The surface covered by the binder lay on the bacterial tRNA threonylcarbamoyladenosine biosynthesis protein TsaE, and ran across several helical segments, neighboring loops and a short piece of strand. The binder was a 67-residue minibinder. All structures and binding outcomes described here were computational predictions, and none came from an assay.

Target sequence: MRKTTSTEATKKLGQTLAPYLHEGDVVVLSGDLGAGKTQFVQGVAAGLGITDDVVSPTFNIVIEYSSGSVPLYHFDLYRLEDASELEDVGYYDLVEGDGVAFLEWGEKFPEELPYGYLDVSITVSDDGSRVVRVHSVGDRARQLLCVWSNDSRSHLVKTSSKLN

Starting binder sequence: QSEEGLSPGERAALHARRAEARARKLILKYQRKYRSGEISEREFLRVMALQTKKNPEVAEFVREVLQ

Co-folded model of the target and the binder:
């Protein structure tokens, strides 16, 4: 868990994850509109050396970035109404592919999530700050969370129930 | 395969067939990961159970893989 008090802080948090990402990693991003999900991805993209402008994929459903050290697939599933639409946007091919996938609103289709992922939840507190909670699903994601949470630049605070 | 001209029932059948094909590919992928030591036995069995729950049609294939 960590609090962030600015868009820049949320981007920097995402940047700290980038060195640990490998081909095949999946990150599910949850939280309301405007919570900072896209800013988190912008930070990751910067850390991966992506030179493109990273924008919300709300209209495209998915945007692919290949200019960095590993391909990044940025999804926003908010506008999809049915899980059958996932195949139409190439979801399964890209999520199981050669890059790292970031799924904004991925919790919308929980039965279609891969068997391993990081779950990054960004909630807005009453004072306008954000609380970022991270939890892992699967062996690879557990290892990823372990190394990320041990990076002092992440400022993630370990709890008995949250970082496993 | 194109979805043009398919009835709602035919479209549902096509999506189910594609879902089963994806499930079989994932089962084999996780078997390779387990045999190579990339994942634990616990993780492998968890994935097999989830796949069978999601796609009951692959239960016999999963049993064959688990031997």
């Amino acid at each position: 868990m960590r609090k962030t008090t600015s868009t820049e802080a949320t981007k920097k948090l995402g940047q700290t994850l980038a060195p640990y990402l490998h081909e095949g990693d999946v990150v599910v991003l949850s939280g309301d509109l405007g919570a900072g999900k896209t800013q988190f991805v912008q930070g990751v993209a910067a850390g991966l050396g992506i030179t493109d402008d990273v924008v919300s994929p709300t209209f495209n459903i998915v945007i692919e970035y290949s200019s960095g050290s590993v391909p990044l697939y940025h999804f926003d599933l908010y506008r999809l109404e049915d899980a059958s639409e996932l195949e139409d946007v190439g979801y399964y091919d890209l999520v199981e592919g050669d890059g790292v996938a970031f799924l904004e609103w991925g919790e919308k289709f929980p039965e279609e999530l891969p068997y391993g992922y990081l779950d990054v939840s960004i909630t807005v507190s009453d004072d306008g700050s954000r609380v970022v909670r991270v939890h892992s699903v699967g062996d690879r994601a557990r290892q990823l969370l372990c190394v990320w949470s041990n990076d002092s630049r992440s400022h993630l605070v370990k709890t008995s129930s949250k970082l496993n | 395969q194109s979805e043009e001209g398919l009835s709602p029932g035919e479209r549902a059948a096509l999506h189910a067939r594609r879902a089963e094909a994806r499930a079989r590919k994932l089962i084999l992928k996780y078997q390779r990961k387990y045999r190579s030591g990339e994942i634990s036995e616990r993780e492998f069995l968890r994935v097999m159970a989830l796949q069978t729950k999601k796609n009951p049609e692959v239960a016999e294939f999963v049993r064959e893989v688990l031997q």

Each variant was made from the best design so far, called the reference, and compared with it. All replacements were in the binder. The starting design served as the initial reference, although it could not be placed on the target with confidence.

Variant 1 combined Ile39→Asp, in a loop, with Leu50→Val, in helix 2. Its predicted affinity for the target fell relative to the reference. Both replacements removed hydrophobic bulk, but neither design had a reliable pose, so no contact could account for the loss.

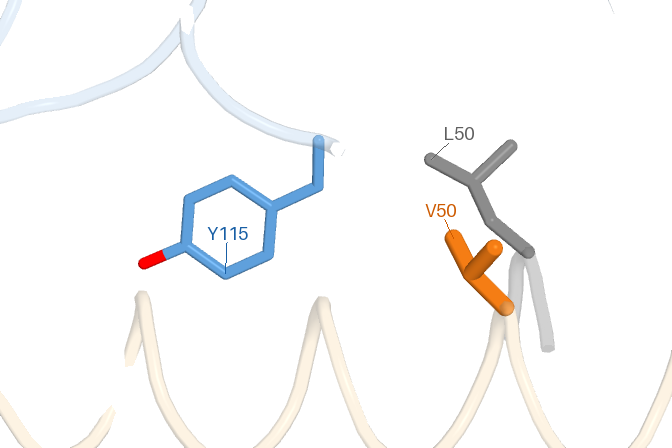
Leu50→Val near target Tyr115, with the old side chain in gray, the new one in orange and the target in blue. Each close-up shows one of several predicted models, with close polar atoms joined by dashes; the text follows the consensus of the predictions, so the two can differ.

Variant 2 carried Arg18→Asp in helix 1 and was predicted to grip the target more loosely than the reference. A long, positive side chain became a short, negative one. That may have been a poor match for a target rich in acidic residues, although the binding geometry remained uncertain.

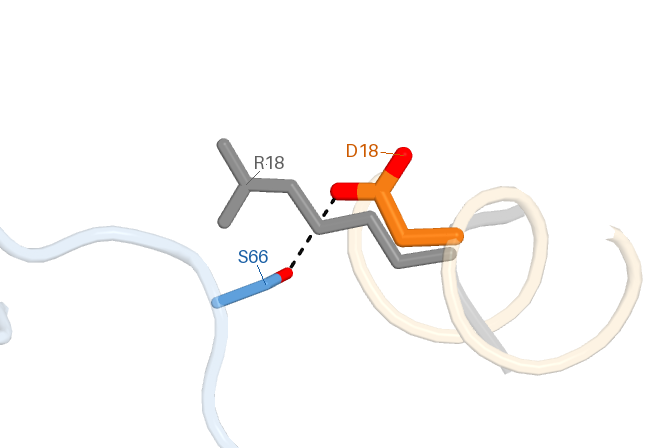
Arg18→Asp near target Ser66, with the old binder superimposed on the new pose.

Variant 3 paired Ile39→Thr in the loop with Val47→Pro in helix 2. Per the model, binding moved downward from the reference. Proline lacks the backbone amide hydrogen that a helix relies on and could have distorted helix 2, but its effect was not separated from that of the threonine, and no dependable pose emerged.

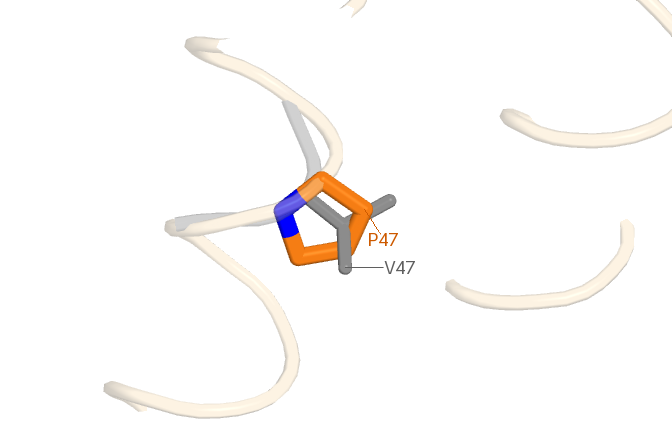
Val47→Pro, with the old binder superimposed on the new pose and no target residue near enough to draw.

Variant 4, with Leu26→Gln in helix 1 and Arg46→Tyr in helix 2, was predicted to be a worse binder than the reference. It gave up a nonpolar side chain on one helix and a positive charge on the other. With the placement still unresolved, neither change could be tied to the result.

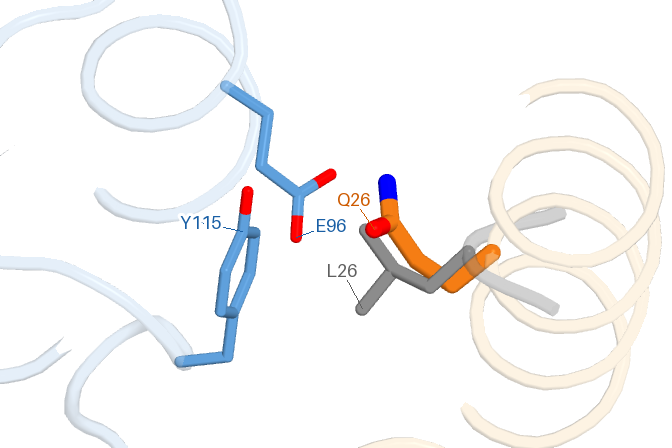
Leu26→Gln beside target Glu96 and Tyr115.

Variant 5 introduced Tyr30→Phe in helix 1 and Glu43→Phe in helix 2. Modeling suggested that the binder lost affinity. One replacement removed a hydroxyl and the other exchanged a carboxylate for an aromatic ring, but there were no trustworthy contacts to explain the outcome.

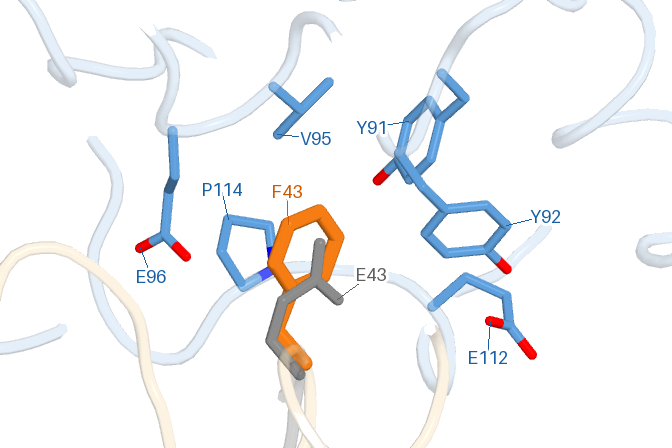
Glu43→Phe among target Tyr91, Tyr92, Glu96 and Pro114, with the old binder overlaid on the new pose.

In variant 6, once Glu43→Pro and Lys54→Leu were introduced into helix 2, the design became a weaker binder in the prediction. Two charges were removed, and the proline constrained the backbone early in the helix. The pose was again uncertain, and the starting design remained the reference.

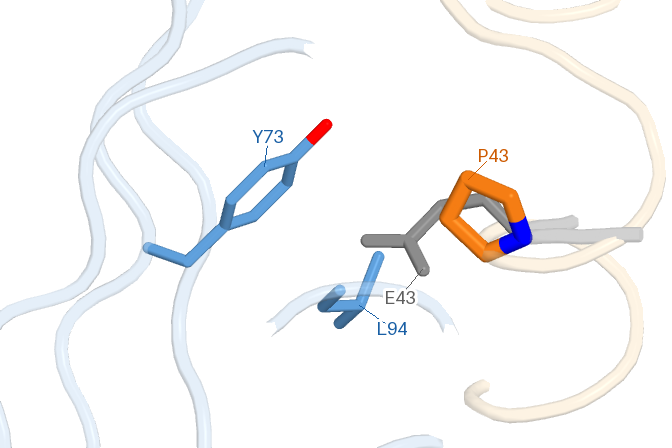
Glu43→Pro near target Tyr73 and Leu94, with the old binder overlaid on the new pose.

For variant 7, Glu43→Asp alone, predicted affinity rose relative to the reference. The binder now took a well-defined position. Its Asp43 rested against target Tyr115 and Asp139 and hydrogen bonded to the backbone of target Asp139 and Arg140. Because the charge was unchanged, the benefit probably came from length: a side chain shorter by one methylene could present its carboxylate to that backbone, despite the nearby negative charge of target Asp139. This variant became the reference.

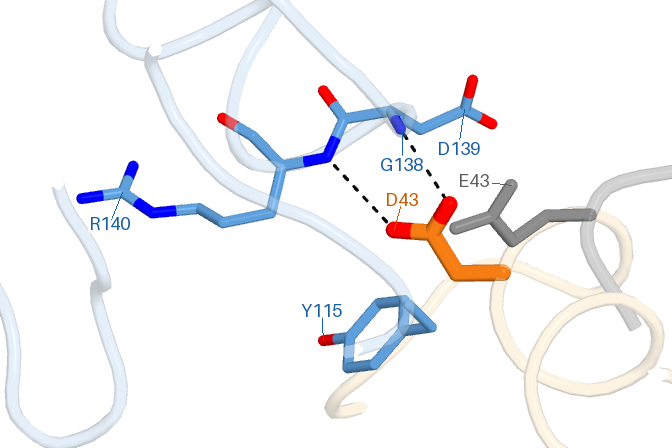
Glu43→Asp with target Tyr115, Gly138, Asp139 and Arg140.

Variant 8 combined His15→Met in helix 1 with Leu50→Lys and Gln51→Ile in helix 2, and was expected to hold the target more loosely than the reference. Binder His15 had hydrogen bonded to target Glu87, binder Leu50 had lain against target Pro114 and Tyr115, and binder Gln51 had lacked a stable partner. The variant could no longer be placed reliably. A lysine charge at a nonpolar contact was a plausible cause, though it was not tested alone.

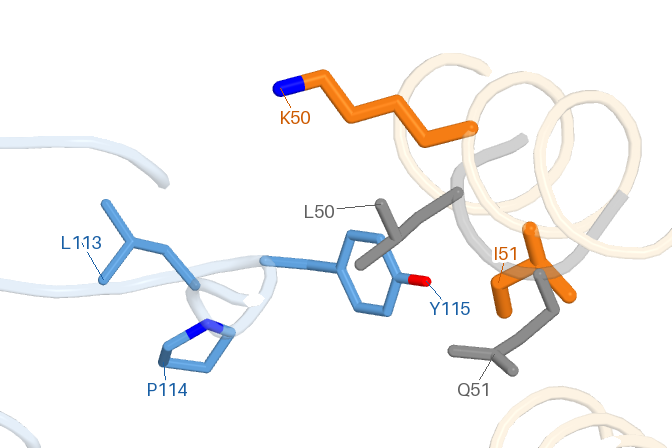
Leu50→Lys and Gln51→Ile beside target Leu113, Pro114 and Tyr115.

Variant 9 carried Lys33→Asp in helix 1 and Lys54→Arg in helix 2. Computed binding moved downward relative to the reference. Binder Lys33 had made no persistent contact, while binder Lys54 had formed a salt bridge with target Glu112, and the pose became uncertain after the changes. Arginine preserved the charge at 54, so the reversal at 33, near an acidic surface, was one possible explanation.

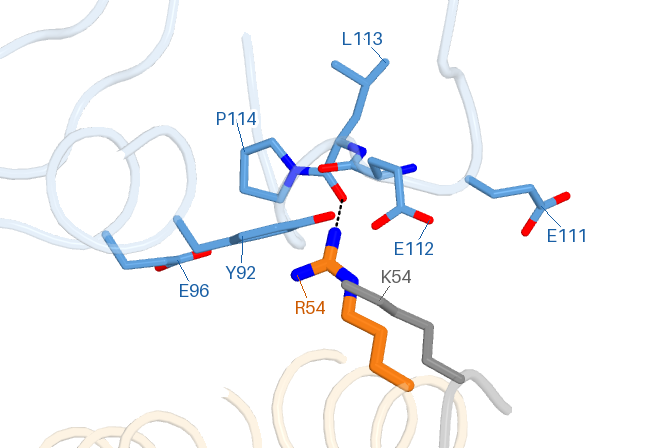
Lys54→Arg with target Tyr92, Glu96 and the stretch from Glu111 to Pro114.

Variant 10, Val47→Arg in helix 2, was predicted to be a far worse binder than the reference. The valine had sat against target Tyr115, and with arginine there the binder lost its defined position. This single replacement suggested that the site suited a compact, nonpolar side chain and could not accommodate a long, charged one.

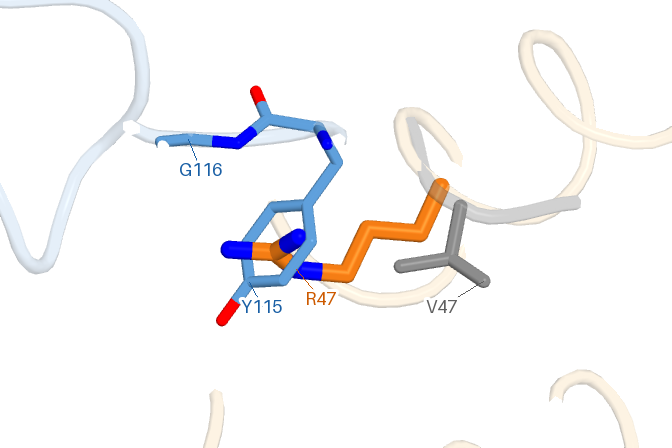
Val47→Arg near target Tyr115 and Gly116, with the variant superimposed on the reference pose.

Variant 11 changed helix 2 through Arg42→Ser, Arg46→Glu and Leu50→Tyr. Modeling suggested a large loss of affinity. In the reference, binder Arg42 had formed a salt bridge with target Asp139, and binder Arg46 and Leu50 had both pressed against target Tyr115. No reliable pose survived. The more negative charge and the bulkier ring at 50 could each have contributed.

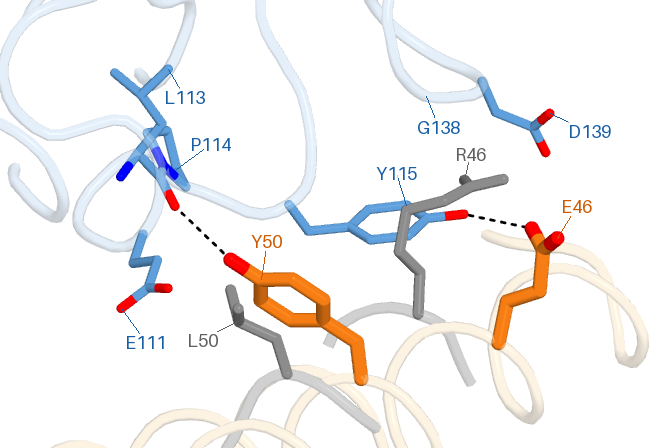
Leu50→Tyr and Arg46→Glu with target Glu111, Pro114, Tyr115 and Asp139.

Variant 12 introduced Gln51→Ile and Lys54→Arg in helix 2 and Asn55→His in the following loop, and the design became a tighter binder in the model. Binder Ile51 packed against target Tyr115 and binder His55 grazed it, where neither predecessor had held a lasting contact. Binder Arg54 traded the lysine's salt bridge with target Glu112 for hydrogen bonds to the backbone of target Glu111 and Leu113, and lay against target Glu111 and Tyr115.

The pose also shifted. Binder Ile39 and Ser40 reached target Asp139, while binder Tyr30 left target Glu96 and binder Arg42 stopped packing against target Asp139. Fuller cover of the tyrosine ring and arginine's several hydrogen bond donors plausibly helped. However, Ile51 and Arg54 had each appeared in a losing combination, so the credit belonged to the set. All three replacements were carried forward.

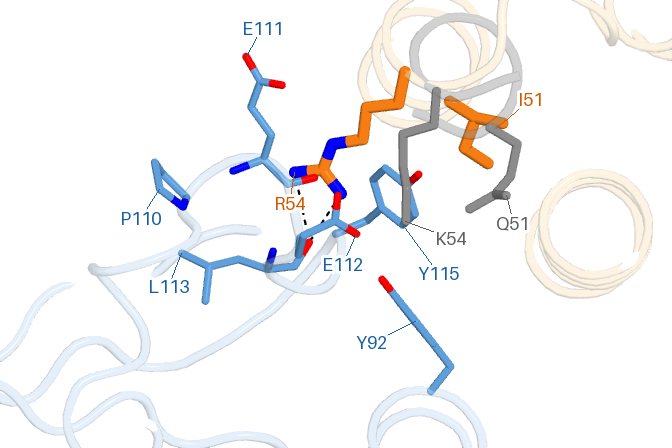
Lys54→Arg and Gln51→Ile with target Tyr92, Pro110 through Leu113, and Tyr115.

For variant 13, with Arg11→Asn and Tyr30→Met in helix 1 and Arg46→Phe in helix 2, predicted affinity fell sharply. Binder Arg11 had only brushed target Asp88, as binder Tyr30 had target Tyr115 and Gly116, whereas binder Arg46 had hydrogen bonded to the backbone of target Tyr115. The variant had no dependable placement. Phenylalanine's side chain could not supply that bond, though the removal of two positive charges may also have mattered.

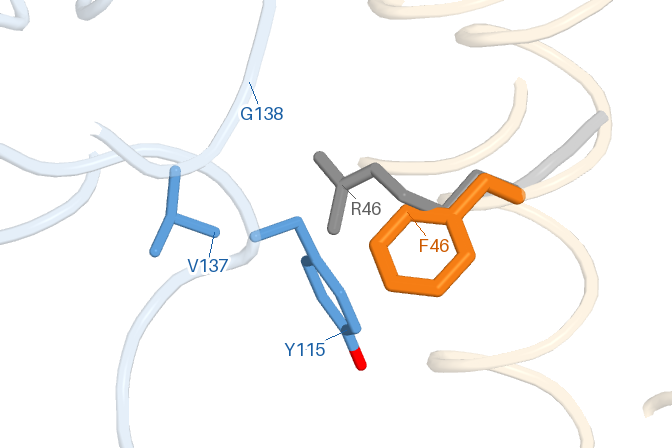
Arg46→Phe near target Tyr115, Val137 and Gly138, with the variant overlaid on the reference pose.

Variant 14 paired Glu3→Met in the N-terminal loop with Leu26→Met in helix 1, and was predicted to grip the target far more tightly than the reference. Binder Glu3 had sat near the like charges of target Glu87 and Asp88, whereas the neutral methionine made no consistent contact. Binder Met26 kept leucine's contact with target Glu96 and also reached target Tyr115, and binder Arg54 added a hydrogen bond to the backbone of target Pro110. Relief of repulsion and the reach of a flexible side chain were both reasonable explanations. The pair entered the reference together.

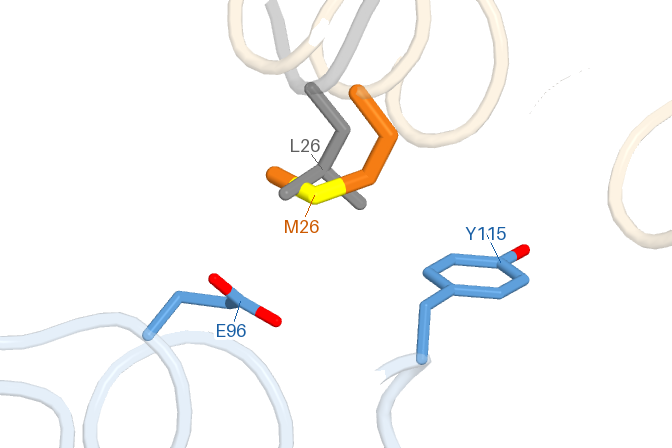
Leu26→Met beside target Glu96 and Tyr115.

Variant 15 combined His15→Met in helix 1 with Ile39→Asp in the loop between the helices. Per the model, binding moved upward. Binder position 15 exchanged a hydrogen bond to target Glu87 for packing against target Ser84. Nearby, binder Met3 settled against target Glu87, and binder Arg11 gained a salt bridge with target Asp88. Binder Asp39, in contrast, put a like charge near target Asp139, where isoleucine had packed. Better seating of helix 1 may have outweighed that repulsion, but neither replacement was isolated. Both were kept.

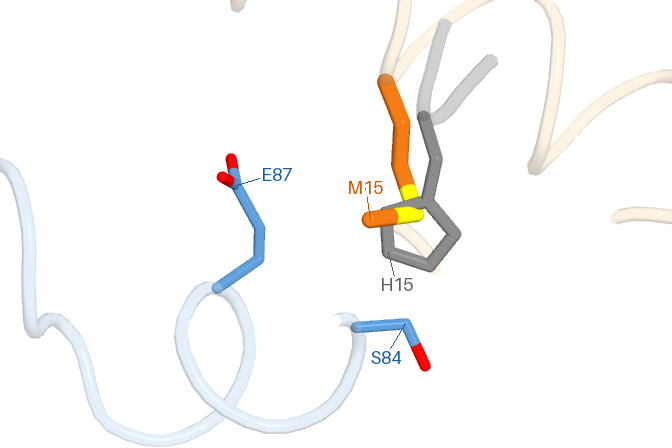
His15→Met with target Ser84 and Glu87.

Variant 16, with Met15→Arg and Met26→Arg in helix 1 and Glu57→Ser in a loop, was computed to be a much worse binder than the reference. The methionines had covered target Ser84, Glu96 and Tyr115, while binder Glu57 had had no regular partner. The pose became unreliable. Added positive charge was evidently not enough on this acidic surface, perhaps because it displaced nonpolar packing.

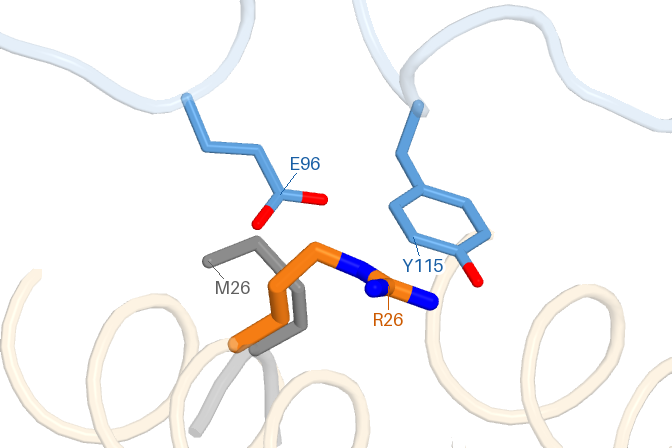
Met26→Arg near target Glu96 and Tyr115, with the variant superimposed on the reference pose.

Variant 17 carried Arg18→Gln and Lys33→Ile in helix 1 and Asp43→Glu in helix 2. Modeling suggested that the binder lost a great deal of affinity. The salt bridge from binder Arg18 to target Glu87 dwindled to a glancing contact, and binder position 33 lost its faint touch on target Arg140. Binder Glu43 kept aspartate's contacts with target Gly138 and Asp139. The lost salt bridge was the most visible explanation, although variant 7 indicated that glutamate at 43 could carry its own cost.

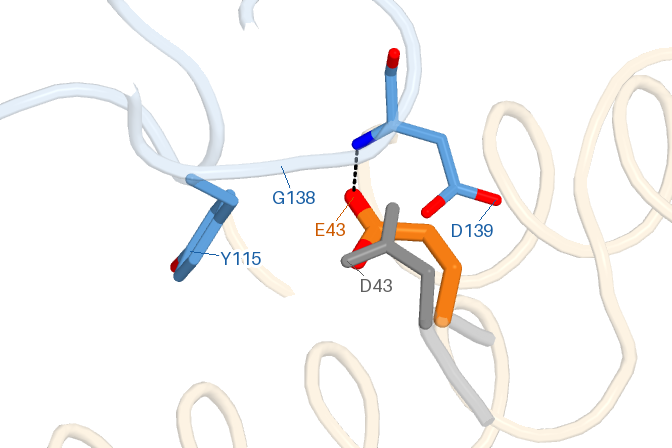
Asp43→Glu with target Tyr115, Gly138 and Asp139.

In variant 18, once Ile51→Met was introduced into helix 2, the design became a weaker predicted binder. Both side chains lay against target Tyr115, so the contacts did not explain the difference. The branched, less flexible isoleucine may have fitted the ring better or given up less freedom on binding.

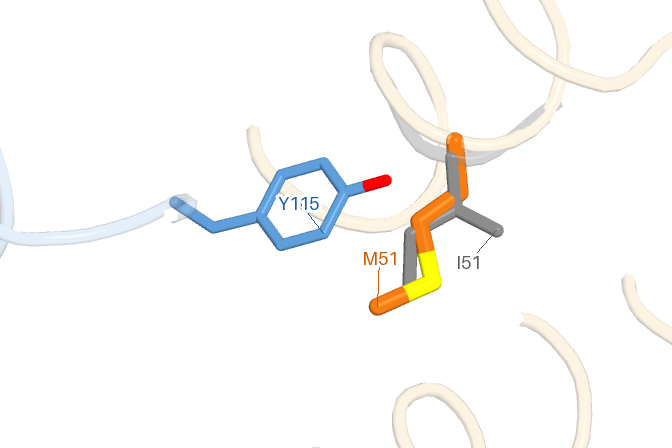
Ile51→Met beside target Tyr115.

For variant 19, Arg22→Glu in helix 1, predicted affinity fell far below that of the reference. Binder Arg22 had formed a salt bridge with target Glu87 and rested on target Tyr92, and glutamate kept neither contact. Binder Met3 and Met15 also lost their packing against target Glu87 and Ser84, respectively. The charge reversal appeared to push this part of the binder away from the acidic patch.

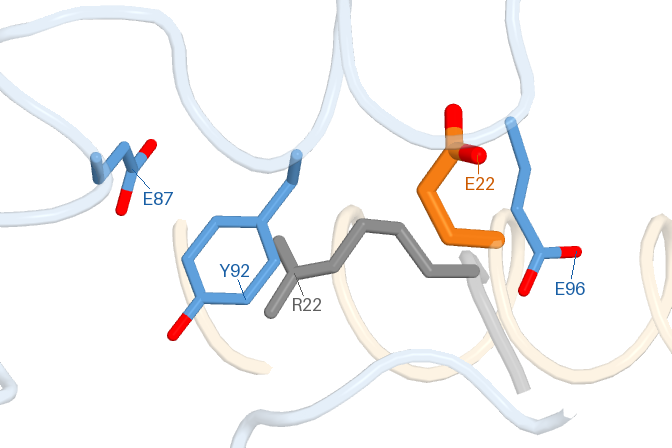
Arg22→Glu with target Glu87, Tyr92 and Glu96.

The best design overall was variant 15, which was predicted to bind far better than the start and had a confidently modeled interface. It carried Glu3→Met, His15→Met, Leu26→Met, Ile39→Asp, Glu43→Asp, Gln51→Ile, Lys54→Arg and Asn55→His.

Final binder sequence: QSMEGLSPGERAALMARRAEARARKMILKYQRKYRSGEDSERDFLRVMALITKRHPEVAEFVREVLQ

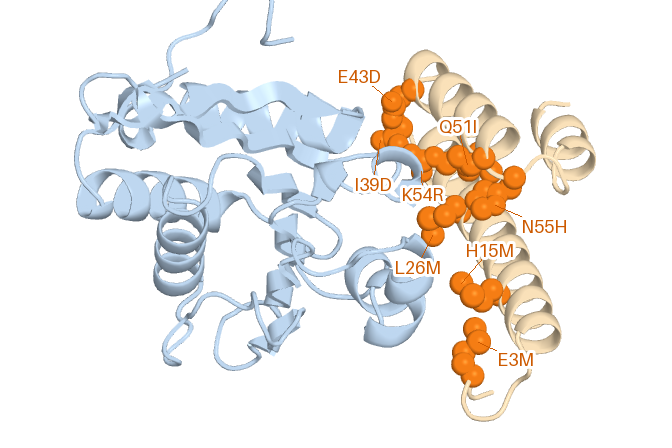
The whole final complex, with the target in pale blue, the binder in pale orange and the side chains that differ from the start as orange spheres.

Taken together, the predictions favored a binder that surrounded target Tyr115 with largely nonpolar side chains, here Met26, Tyr30, Val47, Leu50 and Ile51. Single replacements supported valine over arginine at 47 and isoleucine over methionine at 51. Around this center, the favored design hydrogen bonded to the target's backbone: binder Asp43 and Ser40 to target Asp139, binder Arg46 to target Tyr115, and binder Arg54 to target Pro110, Glu111 and Leu113, with an additional salt bridge to that glutamate. At binder position 43, the shorter aspartate was preferred to glutamate.

Along helix 1, the predictions favored arginines facing the target's acids, with binder Arg18 and Arg22 at target Glu87 and binder Arg11 at target Asp88, accompanied by neutral methionines at binder positions 3 and 15. They argued against acidic side chains at binder positions 18 and 22 and a long, charged one at 47. Less directly, because the replacements came in groups, they disfavored an acid at 3, positive charges at the packing positions 15, 26 and 50, loss of Arg46, and proline in helix 2. Binder Asp39 was retained without evidence that it helped on its own.